Substitutions in an antibody Fv designed against a bacterial nucleotidyltransferase domain-containing protein

Target sequence: MTSEIKSIIEHICISEGMECSKVILFGSRARGDFDPLSDYDILIVVDGDITRHCKRTLSRKVREALAKKLIGADIIVKSTEEIKYYADKVGNVVRYALHEGIAI

Starting Fv: VH: EVQLVQSGAEVKKPGSSVKVSCKASGYTDKYYSDSWVRQAPGQGLEWMGEIHIFIELEYYAQKFQGRVTITADESTSTAYMELSSLRSEDTAVYYCARNFFTKGRREGYWGQGTLVTVSS VL: NFMLTQPHSVSESPGKTVTISCTRSSGSIGDHFVQWYQQRPGSAPTTVIYRNTKRPSGVPDRFSGSIDSSSNSASLTISGLKTEDEADYYCQSSDDSEDEKVFGGGTKLTVL

The two are predicted to dock like this:
Amino acid sequence: MTSEIKSIIEHICISEGMECSKVILFGSRARGDFDPLSDYDILIVVDGDITRHCKRTLSRKVREALAKKLIGADIIVKSTEEIKYYADKVGNVVRYALHEGIAI
Amino acid sequence: EVQLVQSGAEVKKPGSSVKVSCKASGYTDKYYSDSWVRQAPGQGLEWMGEIHIFIELEYYAQKFQGRVTITADESTSTAYMELSSLRSEDTAVYYCARNFFTKGRREGYWGQGTLVTVSS
Amino acid sequence: NFMLTQPHSVSESPGKTVTISCTRSSGSIGDHFVQWYQQRPGSAPTTVIYRNTKRPSGVPDRFSGSIDSSSNSASLTISGLKTEDEADYYCQSSDDSEDEKVFGGGTKLTVL
């Protein structure tokens, strides 16, 4: 399941001209305490400059592709620089994902 | 080397359908898309749509929505474009193109084109 | 929807430099990658520029692409013109959703 999710995200990132440096699963699916109907919580880390428009496009296309596989997902997209900024912000979802999440 | 070979020329009557095939041979990378582009005689290029078979997503130009269906068969490495309710203005050369996406690069390969003539 | 407008034709002498423009009618040219294609008579198109400025393998560095936000346009520049560069050239970009691609009307380059 997670290898398929990763491959789909990589395809979309590359086709949109973005370099996906990491895909991190977090939340209940990463902890193993999920409801079968729970969404996958996914942080996508992208190298380089990324605009708000590019983030929205990537998130939408990833959700659409995963929905074709009957996979519900909540997608967060951050640049490598944004990861550096938020990594130590207590209460921020990025910090939570980096500390609890599983790279896939 | 990647090579795309399309099916042969076709002559069709108005109101009918045509299905053009595009078979890829040679080395195949993991991430690719297949696009369809047509060119009416003496005219420019017109994008029709594309398929990303791995993620099961297809995209179509609004102009062709409802008349065009793009599919692919991974086992034969063949993409298909079917255009229905043909009219004389659909007379064109139909090209397939495969784009491979690798880290930092995009490599495109084009088929030879398929002439579809729609006449009464 | 949007349109990409190119000059109908351009001409220049061998060894010189030509620039072909591609102006976007709505939305920002800089928000969506621009590709450039070359089509010689009787042949399928080939890609000469993708993602605004990048060249595929085998395309010489005398082909270059650029973006000008102030005129909302992209440009293909060909330096050191050769007679084999005589062809039609098309720009291509995407709509705001990135789902639909649109070609420009094409530019015939004549090398005199």
């Amino acid at each position: 399941m997670t290898s398929e999710i990763k491959s789909i995200i990589e395809h979309i990132c590359i086709s949109e001209g973005m370099e996906c440096s990491k895909v991190i699963l977090f939340g209940s699916r990463a902890r193993g305490d999920f409801d079968p109907l729970s969404d996958y919580d996914i942080l996508i880390v992208v190298d380089g400059d990324i605009t708000r428009h590019c983030k929205r496009t990537l998130s939408r296309k990833v959700r659409e592709a995963l929905a074709k596989k009957l996979i519900g997902a909540d997608i967060i997209v951050k640049s490598t620089e944004e990861i550096k900024y938020y990594a130590d912000k207590v209460g921020n979802v990025v910090r939570y994902a980096l500390h609890e999440g599983i790279a896939i | 080397e990647v090579q795309l070979v399309q099916s042969g020329a076709e002559v069709k009557k108005p109101g009918s359908s045509v299905k053009v095939s595009c078979k890829a041979s040679g080395y195949t990378d993991k991430y690719y898309s297949d696009s369809w582009v047509r060119q009416a005689p003496g005219q420019g290029l017109e994008w029709m749509g594309e398929i990303h078979i791995f993620i099961e997503l297809e995209y179509y130009a609004q102009k062709f929505q409802g008349r065009v269906t793009i599919t692919a068969d991974e086992s034969t490495s063949t993409a298909y474009m079917e255009l229905s309710s043909l009219r004389s203005e659909d007379t064109a050369v139909y090209y397939c193109a495969r784009n491979f996406f690798t880290k930092g690069r995009r490599e495109g390969y084009w088929g030879q084109g398929t002439l579809v003539t729609v006449s009464s | 929807n949007f349109m990409l407008t190119q000059p109908h034709s351009v001409s220049e002498s061998p060894g010189k430099t030509v620039t072909i423009s591609c102006t976007r009618s709505s939305g920002s040219i800089g928000d969506h990658f621009v590709q450039w294609y070359q089509q010689r008579p009787g042949s399928a198109p080939t890609t000469v520029i993708y993602r605004n400025t990048k060249r595929p393998s085998g395309v010489p560095d005398r082909f270059s692409g650029s973006i000008d936000s102030s005129s909302n346009s992209a440009s293909l520049t060909i330096s050191g013109l050769k007679t084999e560069d005589e062809a039609d050239y098309y720009c291509q970009s995407s709509d705001d959703s990135e789902d639909e691609k649109v070609f420009g009307g094409g530019t015939k380059l004549t090398v005199l």

The site on this nucleotidyltransferase domain-containing protein comprises two helical stretches, Ser7 to Glu16 and His53 to Lys69, plus loop residues Gly17 and Glu19. Target residues carry no prefix, while H: and L: mark the binder's heavy and light chains, each numbered sequentially. All structures are predicted, and binding outcomes are computed from them rather than measured.

Initially, the heavy chain covers a largely nonpolar patch around Ile8, His11, Ile12, Ile14 and Ala65, while CDR-L3 makes polar contacts with His53, Arg60 and Lys61. Each mutant is made from, and compared with, the best design so far, called the parent sequence.

After H:Y32H/H:E56D/H:Y59F, the binder is predicted to bind far more loosely. In the parent sequence, H:Glu56 in CDR-H2 forms a salt bridge with Lys69, H:Tyr32 grazes His11, and H:Tyr59 grazes Lys61 and Glu64. The mutant cannot be placed reliably on the target, so the effects of the shorter acid and the two altered rings cannot be separated.

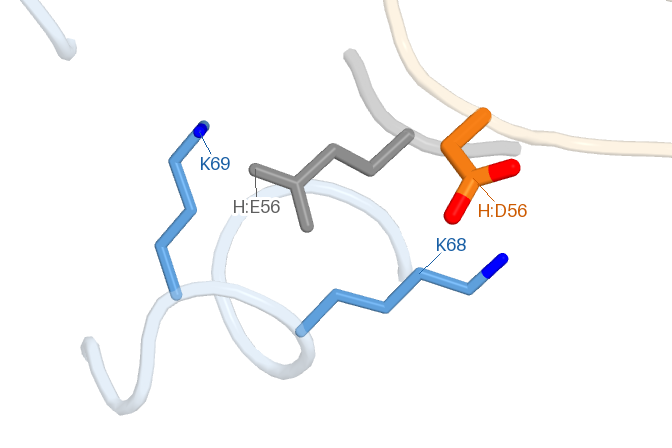
H:E56D is shown beside Lys68 and Lys69, with the old side chain gray, the new one orange and target residues blue. These views use one predicted model apiece and draw its polar contacts as dashes; the text goes by what most predictions agree on, which may be fewer bonds.

The H:Y31A/L:D31S/L:D96T mutant's modelled grip on the target is much looser than before. H:Tyr31 in CDR-H1 normally rests against His11 and Ile14, while His53 receives a backbone hydrogen bond from L:Asp96 and a glancing contact from L:Asp31. Removing the aromatic ring plausibly costs packing, but with three changes and no dependable model of the complex, this remains an inference.

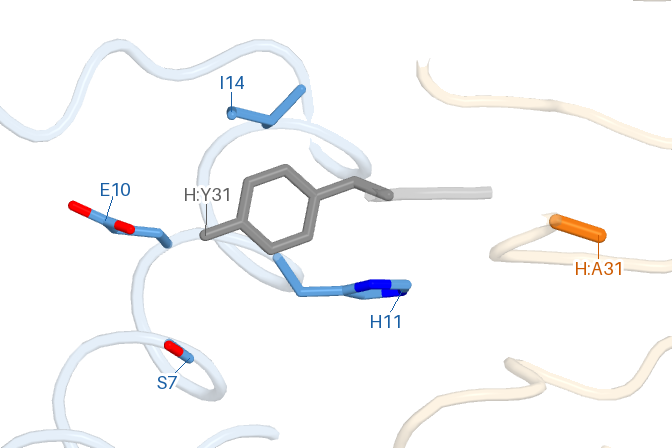
H:Y31A is superimposed on the parent pose near Ser7, Glu10, His11 and Ile14.

The H:E58P/H:F101W/L:S97D mutant is expected to bind far less strongly. Beforehand, H:Phe101 in CDR-H3 lies against Ile14 and Ser15, L:Ser97 makes a backbone hydrogen bond to Arg60, and H:Glu58 just reaches Lys68. No convincing bound arrangement emerges afterward. Proline may distort CDR-H2, or tryptophan may be too large for the space that phenylalanine occupies.

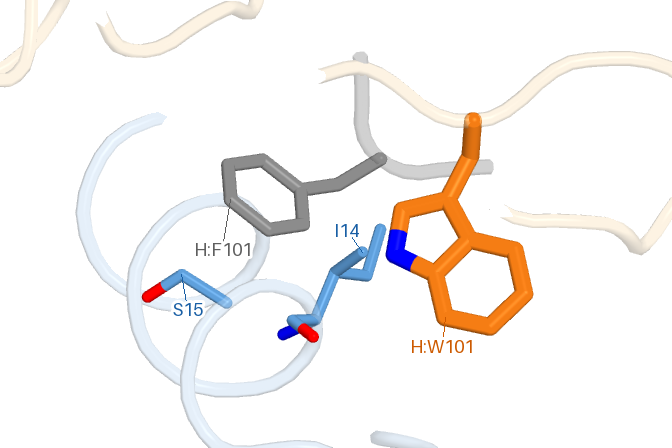
H:F101W is superimposed on the parent pose beside Ile14 and Ser15.

For H:L57M, the prediction flags a large affinity gain. H:Leu57 in CDR-H2 contacts Glu64, Ala65 and Lys68, whereas methionine keeps only Ala65. Its neighbors, however, now engage Lys68, H:Glu56 through a backbone hydrogen bond and H:Glu58 through a salt bridge. The flexible, unbranched side chain may let the loop settle against the helix, outweighing the lost contacts of H:Phe54 with Ile8 and L:Phe33 with Gly17. This mutant becomes the parent sequence.

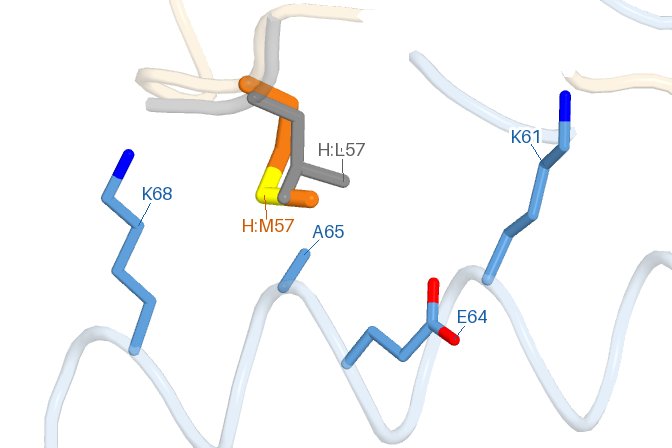
H:L57M is shown with Lys61, Glu64, Ala65 and Lys68.

As a result of H:I55L/H:F101M/L:D96G, predicted affinity falls sharply. Two nonpolar contacts change together: H:Ile55 sits among Ile8, His11 and Ile12, and H:Phe101 covers Ile14 and Ser15. L:Asp96 by now only skims His53. The mutant's position on the target is uncertain. Both heavy-chain replacements remain hydrophobic, which suggests that shape matters here, although glycine could also loosen CDR-L3.

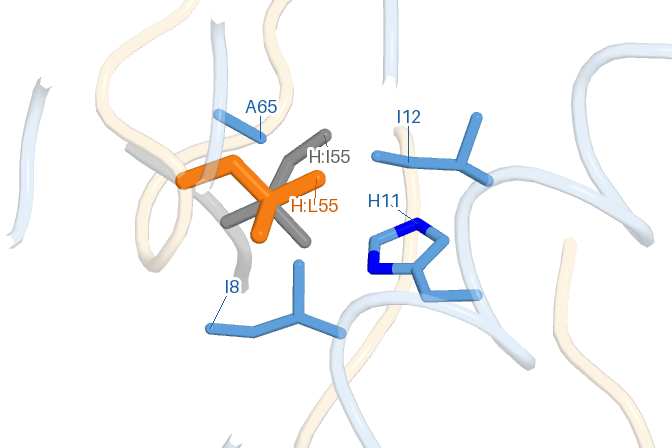
H:I55L is shown with Ile8, His11, Ile12 and Ala65.

After H:D29Y, the binder is expected to bind much more loosely. Neither aspartate nor tyrosine makes a lasting target contact from this CDR-H1 position. Elsewhere, L:Asp99 no longer sits near the like-charged Glu64, which should if anything relieve repulsion. The contacts therefore do not explain the loss, and H:Asp29 stays.

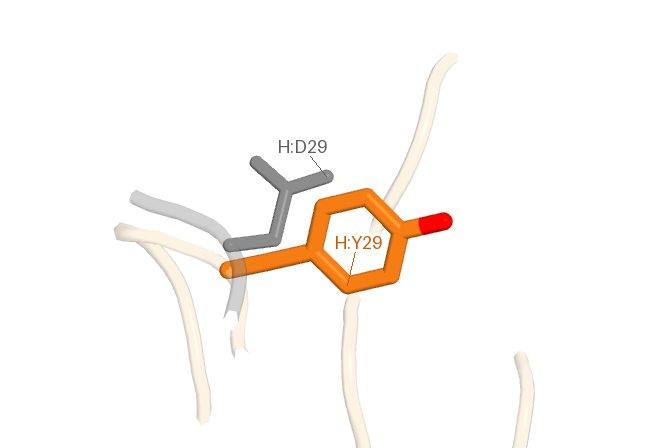
H:D29Y is shown with no target residue near enough to draw.

The H:Y31H/H:K103R mutant's computed grip is tighter than before. In the current parent sequence, H:Tyr31 hydrogen-bonds to Glu10 and lies against Glu10, His11 and Ile14. The smaller histidine ring keeps the packing with His11 and Ile14 and hydrogen-bonds to His11 instead. In CDR-H3, H:Lys103 touches Glu19, while arginine finds no consistent partner in this model. The bond to His11 is a plausible source of the gain, but neither substitution is tested alone. Both are carried forward.

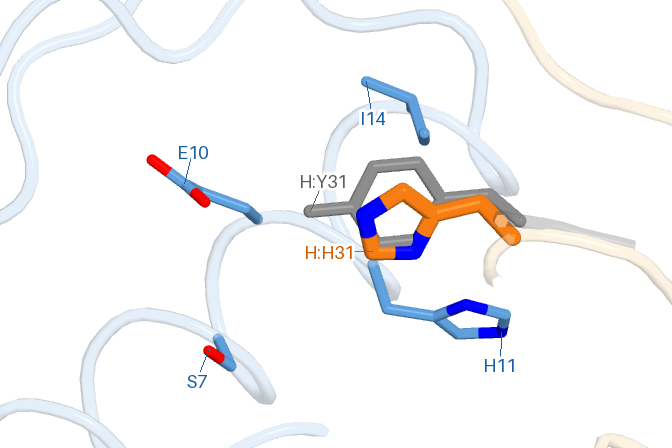
H:Y31H is shown with Ser7, Glu10, His11 and Ile14.

The H:E56D mutant is predicted to bind about as strongly as the parent sequence. The backbone hydrogen bond to Lys68 persists, and the shorter acid moves its salt bridge from Lys69 to Lys68, apparently an even trade. The earlier loss with H:Y32H/H:E56D/H:Y59F may thus lie with the tyrosine substitutions, although the background differs. H:Glu56 is retained.

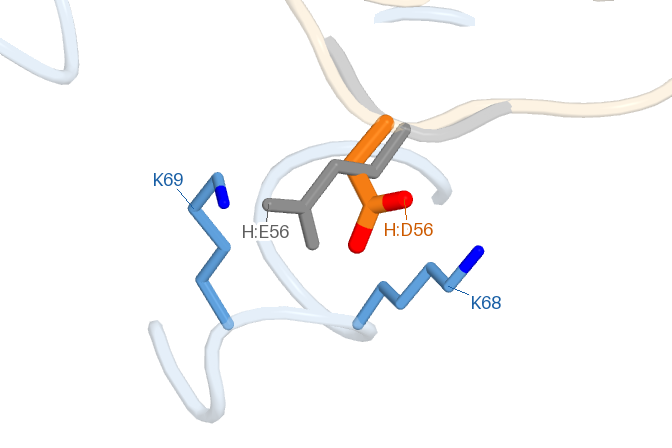
H:E56D is shown with Lys68 and Lys69.

For H:H31Y/H:R103H, the prediction points to a large affinity loss. The restored tyrosine again bonds to Glu10, giving up the hydrogen bond to His11, and H:His103 only brushes Glu19. L:Asp99 also parts from Glu64. Tyrosine touches more of the helix without evident benefit, which fits a preference for H:His31, but position 103 again changes alongside it. Neither substitution is kept.

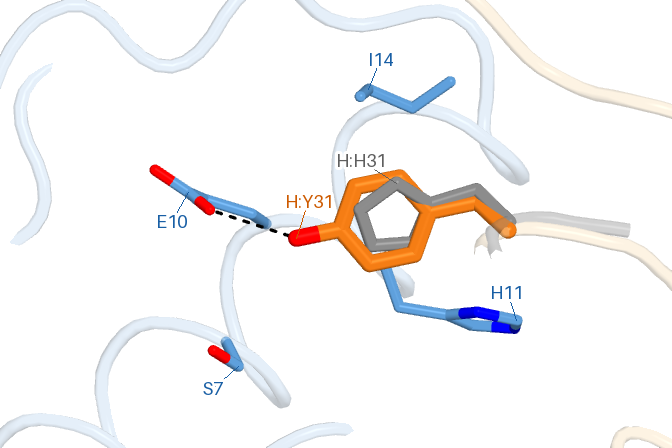
H:H31Y is shown with Ser7, Glu10, His11 and Ile14.

With H:E58D, computed affinity roughly holds. H:Glu58 forms a salt bridge with Lys68, whereas aspartate, one methylene shorter, makes no stable contact with the target. That bridge thus appears dispensable, and is unlikely by itself to account for the gain from H:L57M. The parent sequence is unchanged.

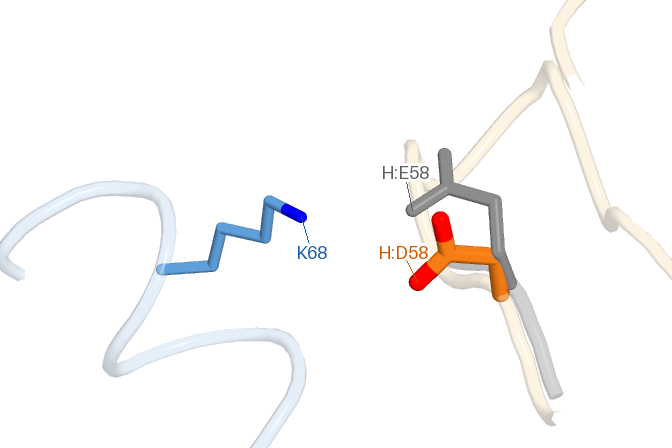
H:E58D is shown with Lys68.

After L:S97D, the binder is expected to bind much as before. The hydrogen bond to Arg60 survives, as is reasonable for a backbone interaction, and aspartate adds packing against the same residue to no clear advantage. This suggests that the heavy-chain changes drive the loss in H:E58P/H:F101W/L:S97D. L:Ser97 stays in place.

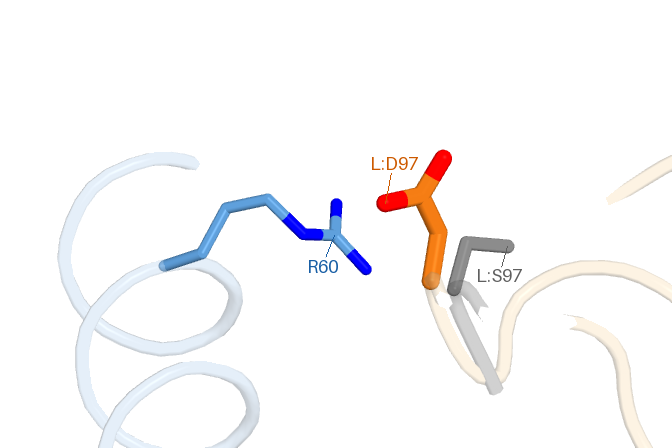
L:S97D is shown with Arg60.

The H:E56G/H:F100V/H:E107V mutant has a tighter predicted grip than the parent sequence. Glycine gives up the salt bridge to Lys69 but keeps the backbone hydrogen bond to Lys68. The adjacent H:Met57 gains contact with Glu64, while L:Arg51 loses contact with Gly17. Heavy-chain positions 100 and 107 in CDR-H3 have no persistent target partner before or after. Glycine may ease the fit of CDR-H2, or the valines may reshape CDR-H3. All three enter the parent sequence.

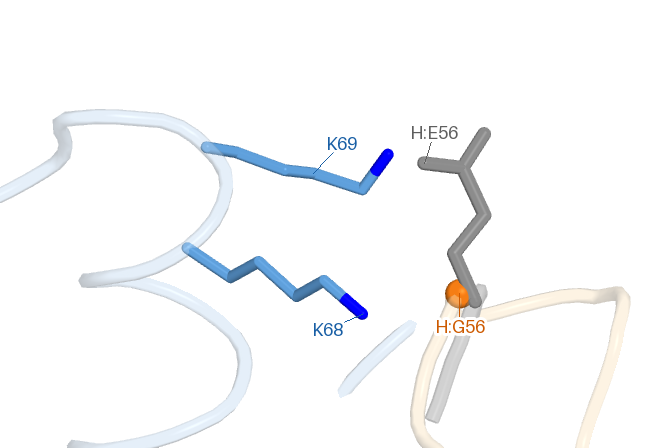
H:E56G is shown with Lys68 and Lys69.

The L:D31Y/L:H32N mutant is modelled as binding less strongly. These CDR-L1 neighbors exchange roles at His53: tyrosine packs where aspartate hardly reaches, while asparagine largely gives up the contact made by L:His32. L:Asp96 gains packing with His53 and L:Glu98 with Glu16, but L:Glu98 loses its hydrogen bond to His53 and H:Met57 leaves Glu64. The new contacts seem not to compensate for the old, and the mutant is set aside.

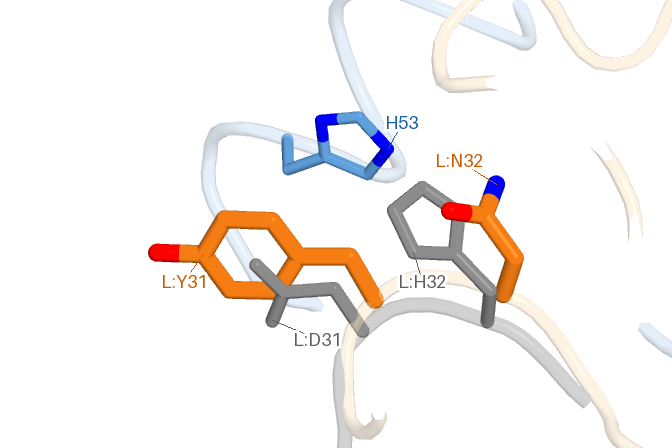
L:D31Y/L:H32N is shown with His53.

For H:K30E/H:I55R/H:Y59R, the prediction signals a steep drop in affinity. H:Lys30 and H:Tyr59 make only marginal contacts, with His11 and Lys61 respectively, whereas H:Ile55 nestles against Ile8, His11 and Ile12. A long, charged arginine would probably be costly on that nonpolar surface, but the mutant yields no trustworthy complex in which to check this.

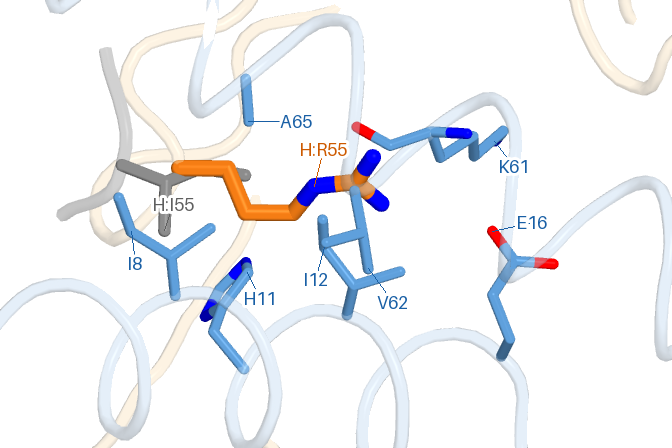
H:I55R is superimposed on the parent pose among target residues including Ile8, His11, Ile12 and Ala65.

As a result of H:Y59A, computed affinity decreases. The tyrosine in CDR-H2 only grazes Lys61, and alanine loses even that contact, while L:Asp99 again moves away from Glu64. These small changes hardly explain the outcome. The ring may instead support the neighboring binding loops, and it is retained.

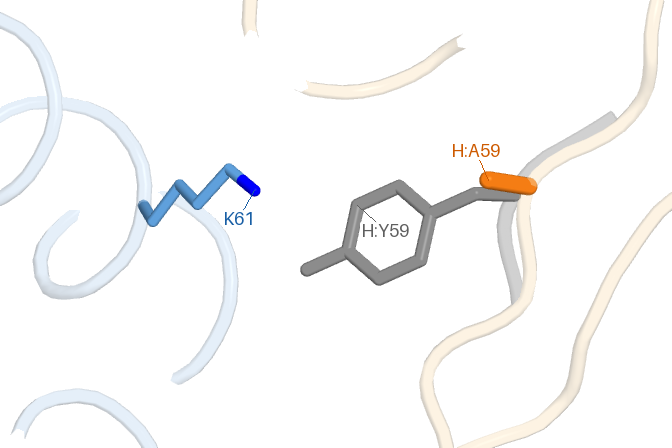
H:Y59A is shown with Lys61.

After H:G56W/L:H32L/L:D99E, the binder is predicted to bind far more loosely. Tryptophan keeps the backbone bond to Lys68 and adds contact with Lys69, and leucine still lies against His53. L:Asp99 bridges both Arg60 and Lys61, but the longer glutamate holds only Arg60 and remains near Glu64. His53 also loses its hydrogen bond with L:Glu98 and gains a backbone one with L:Asp96. Disruption of this polar network may be responsible, though the bulky tryptophan cannot be excluded.

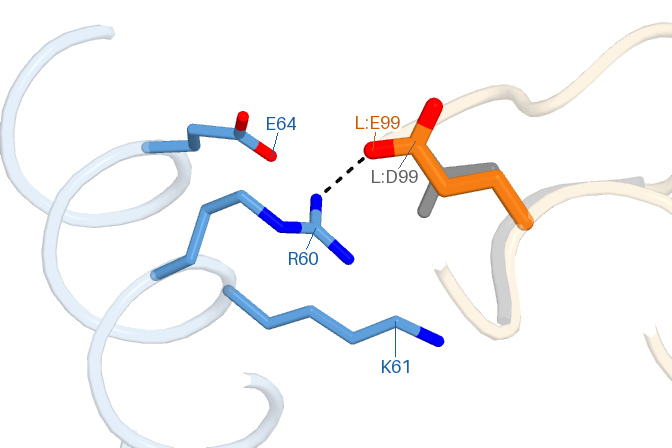
L:D99E is shown with Arg60, Lys61 and Glu64.

The best design overall carries H:Y31H/H:E56G/H:L57M/H:F100V/H:K103R/H:E107V and an unchanged light chain. It is predicted to bind far more strongly than the starting Fv, and its interface is modelled with confidence.

Final Fv: VH: EVQLVQSGAEVKKPGSSVKVSCKASGYTDKHYSDSWVRQAPGQGLEWMGEIHIFIGMEYYAQKFQGRVTITADESTSTAYMELSSLRSEDTAVYYCARNVFTRGRRVGYWGQGTLVTVSS VL: NFMLTQPHSVSESPGKTVTISCTRSSGSIGDHFVQWYQQRPGSAPTTVIYRNTKRPSGVPDRFSGSIDSSSNSASLTISGLKTEDEADYYCQSSDDSEDEKVFGGGTKLTVL

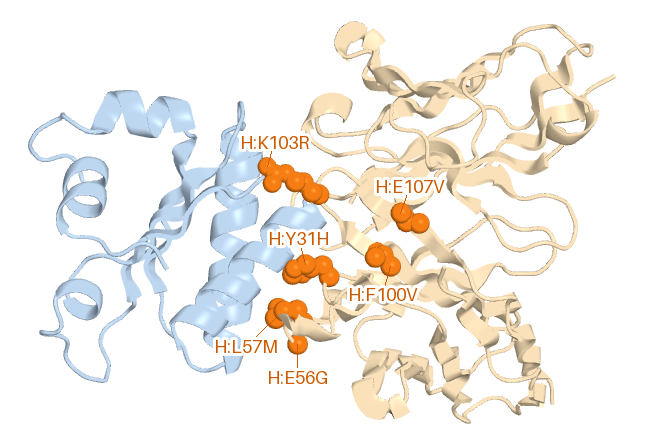
The whole final complex is shown with the target pale blue, the binder pale orange and side chains that differ from the start as orange spheres.

On the target's first helix, the predictions favor closely fitting nonpolar side chains combined with hydrogen bonds to His11. H:Ile55 covers Ile8, His11 and Ile12, H:Phe54 meets Ser7 and His11, and H:Phe101 covers Ile14 and Ser15. H:His31 and H:His52 both bond to His11, and L:Arg51 bonds to the Ile14 backbone. In the final model, H:Arg103 also forms a salt bridge with Glu19 in the adjoining loop.

On the other helix, they favor a flexible H:Met57 against Glu64, Ala65 and Lys68, next to a backbone bond to Lys68 for which H:Gly56 suffices. The short acid L:Asp99 pairs with Arg60 and Lys61, while L:His32 and L:Glu98 hold His53. Salt bridges to Lys68 and Lys69 appear less important.

The predictions argue against H:D29Y and H:Y59A, even though those positions make little or no target contact. With less certainty, because the substitutions come in groups, they also discourage changing the shape or charge of H:Ile55, replacing H:Phe101, removing the ring at heavy-chain position 31, lengthening L:Asp99 or disturbing the light-chain contacts around His53.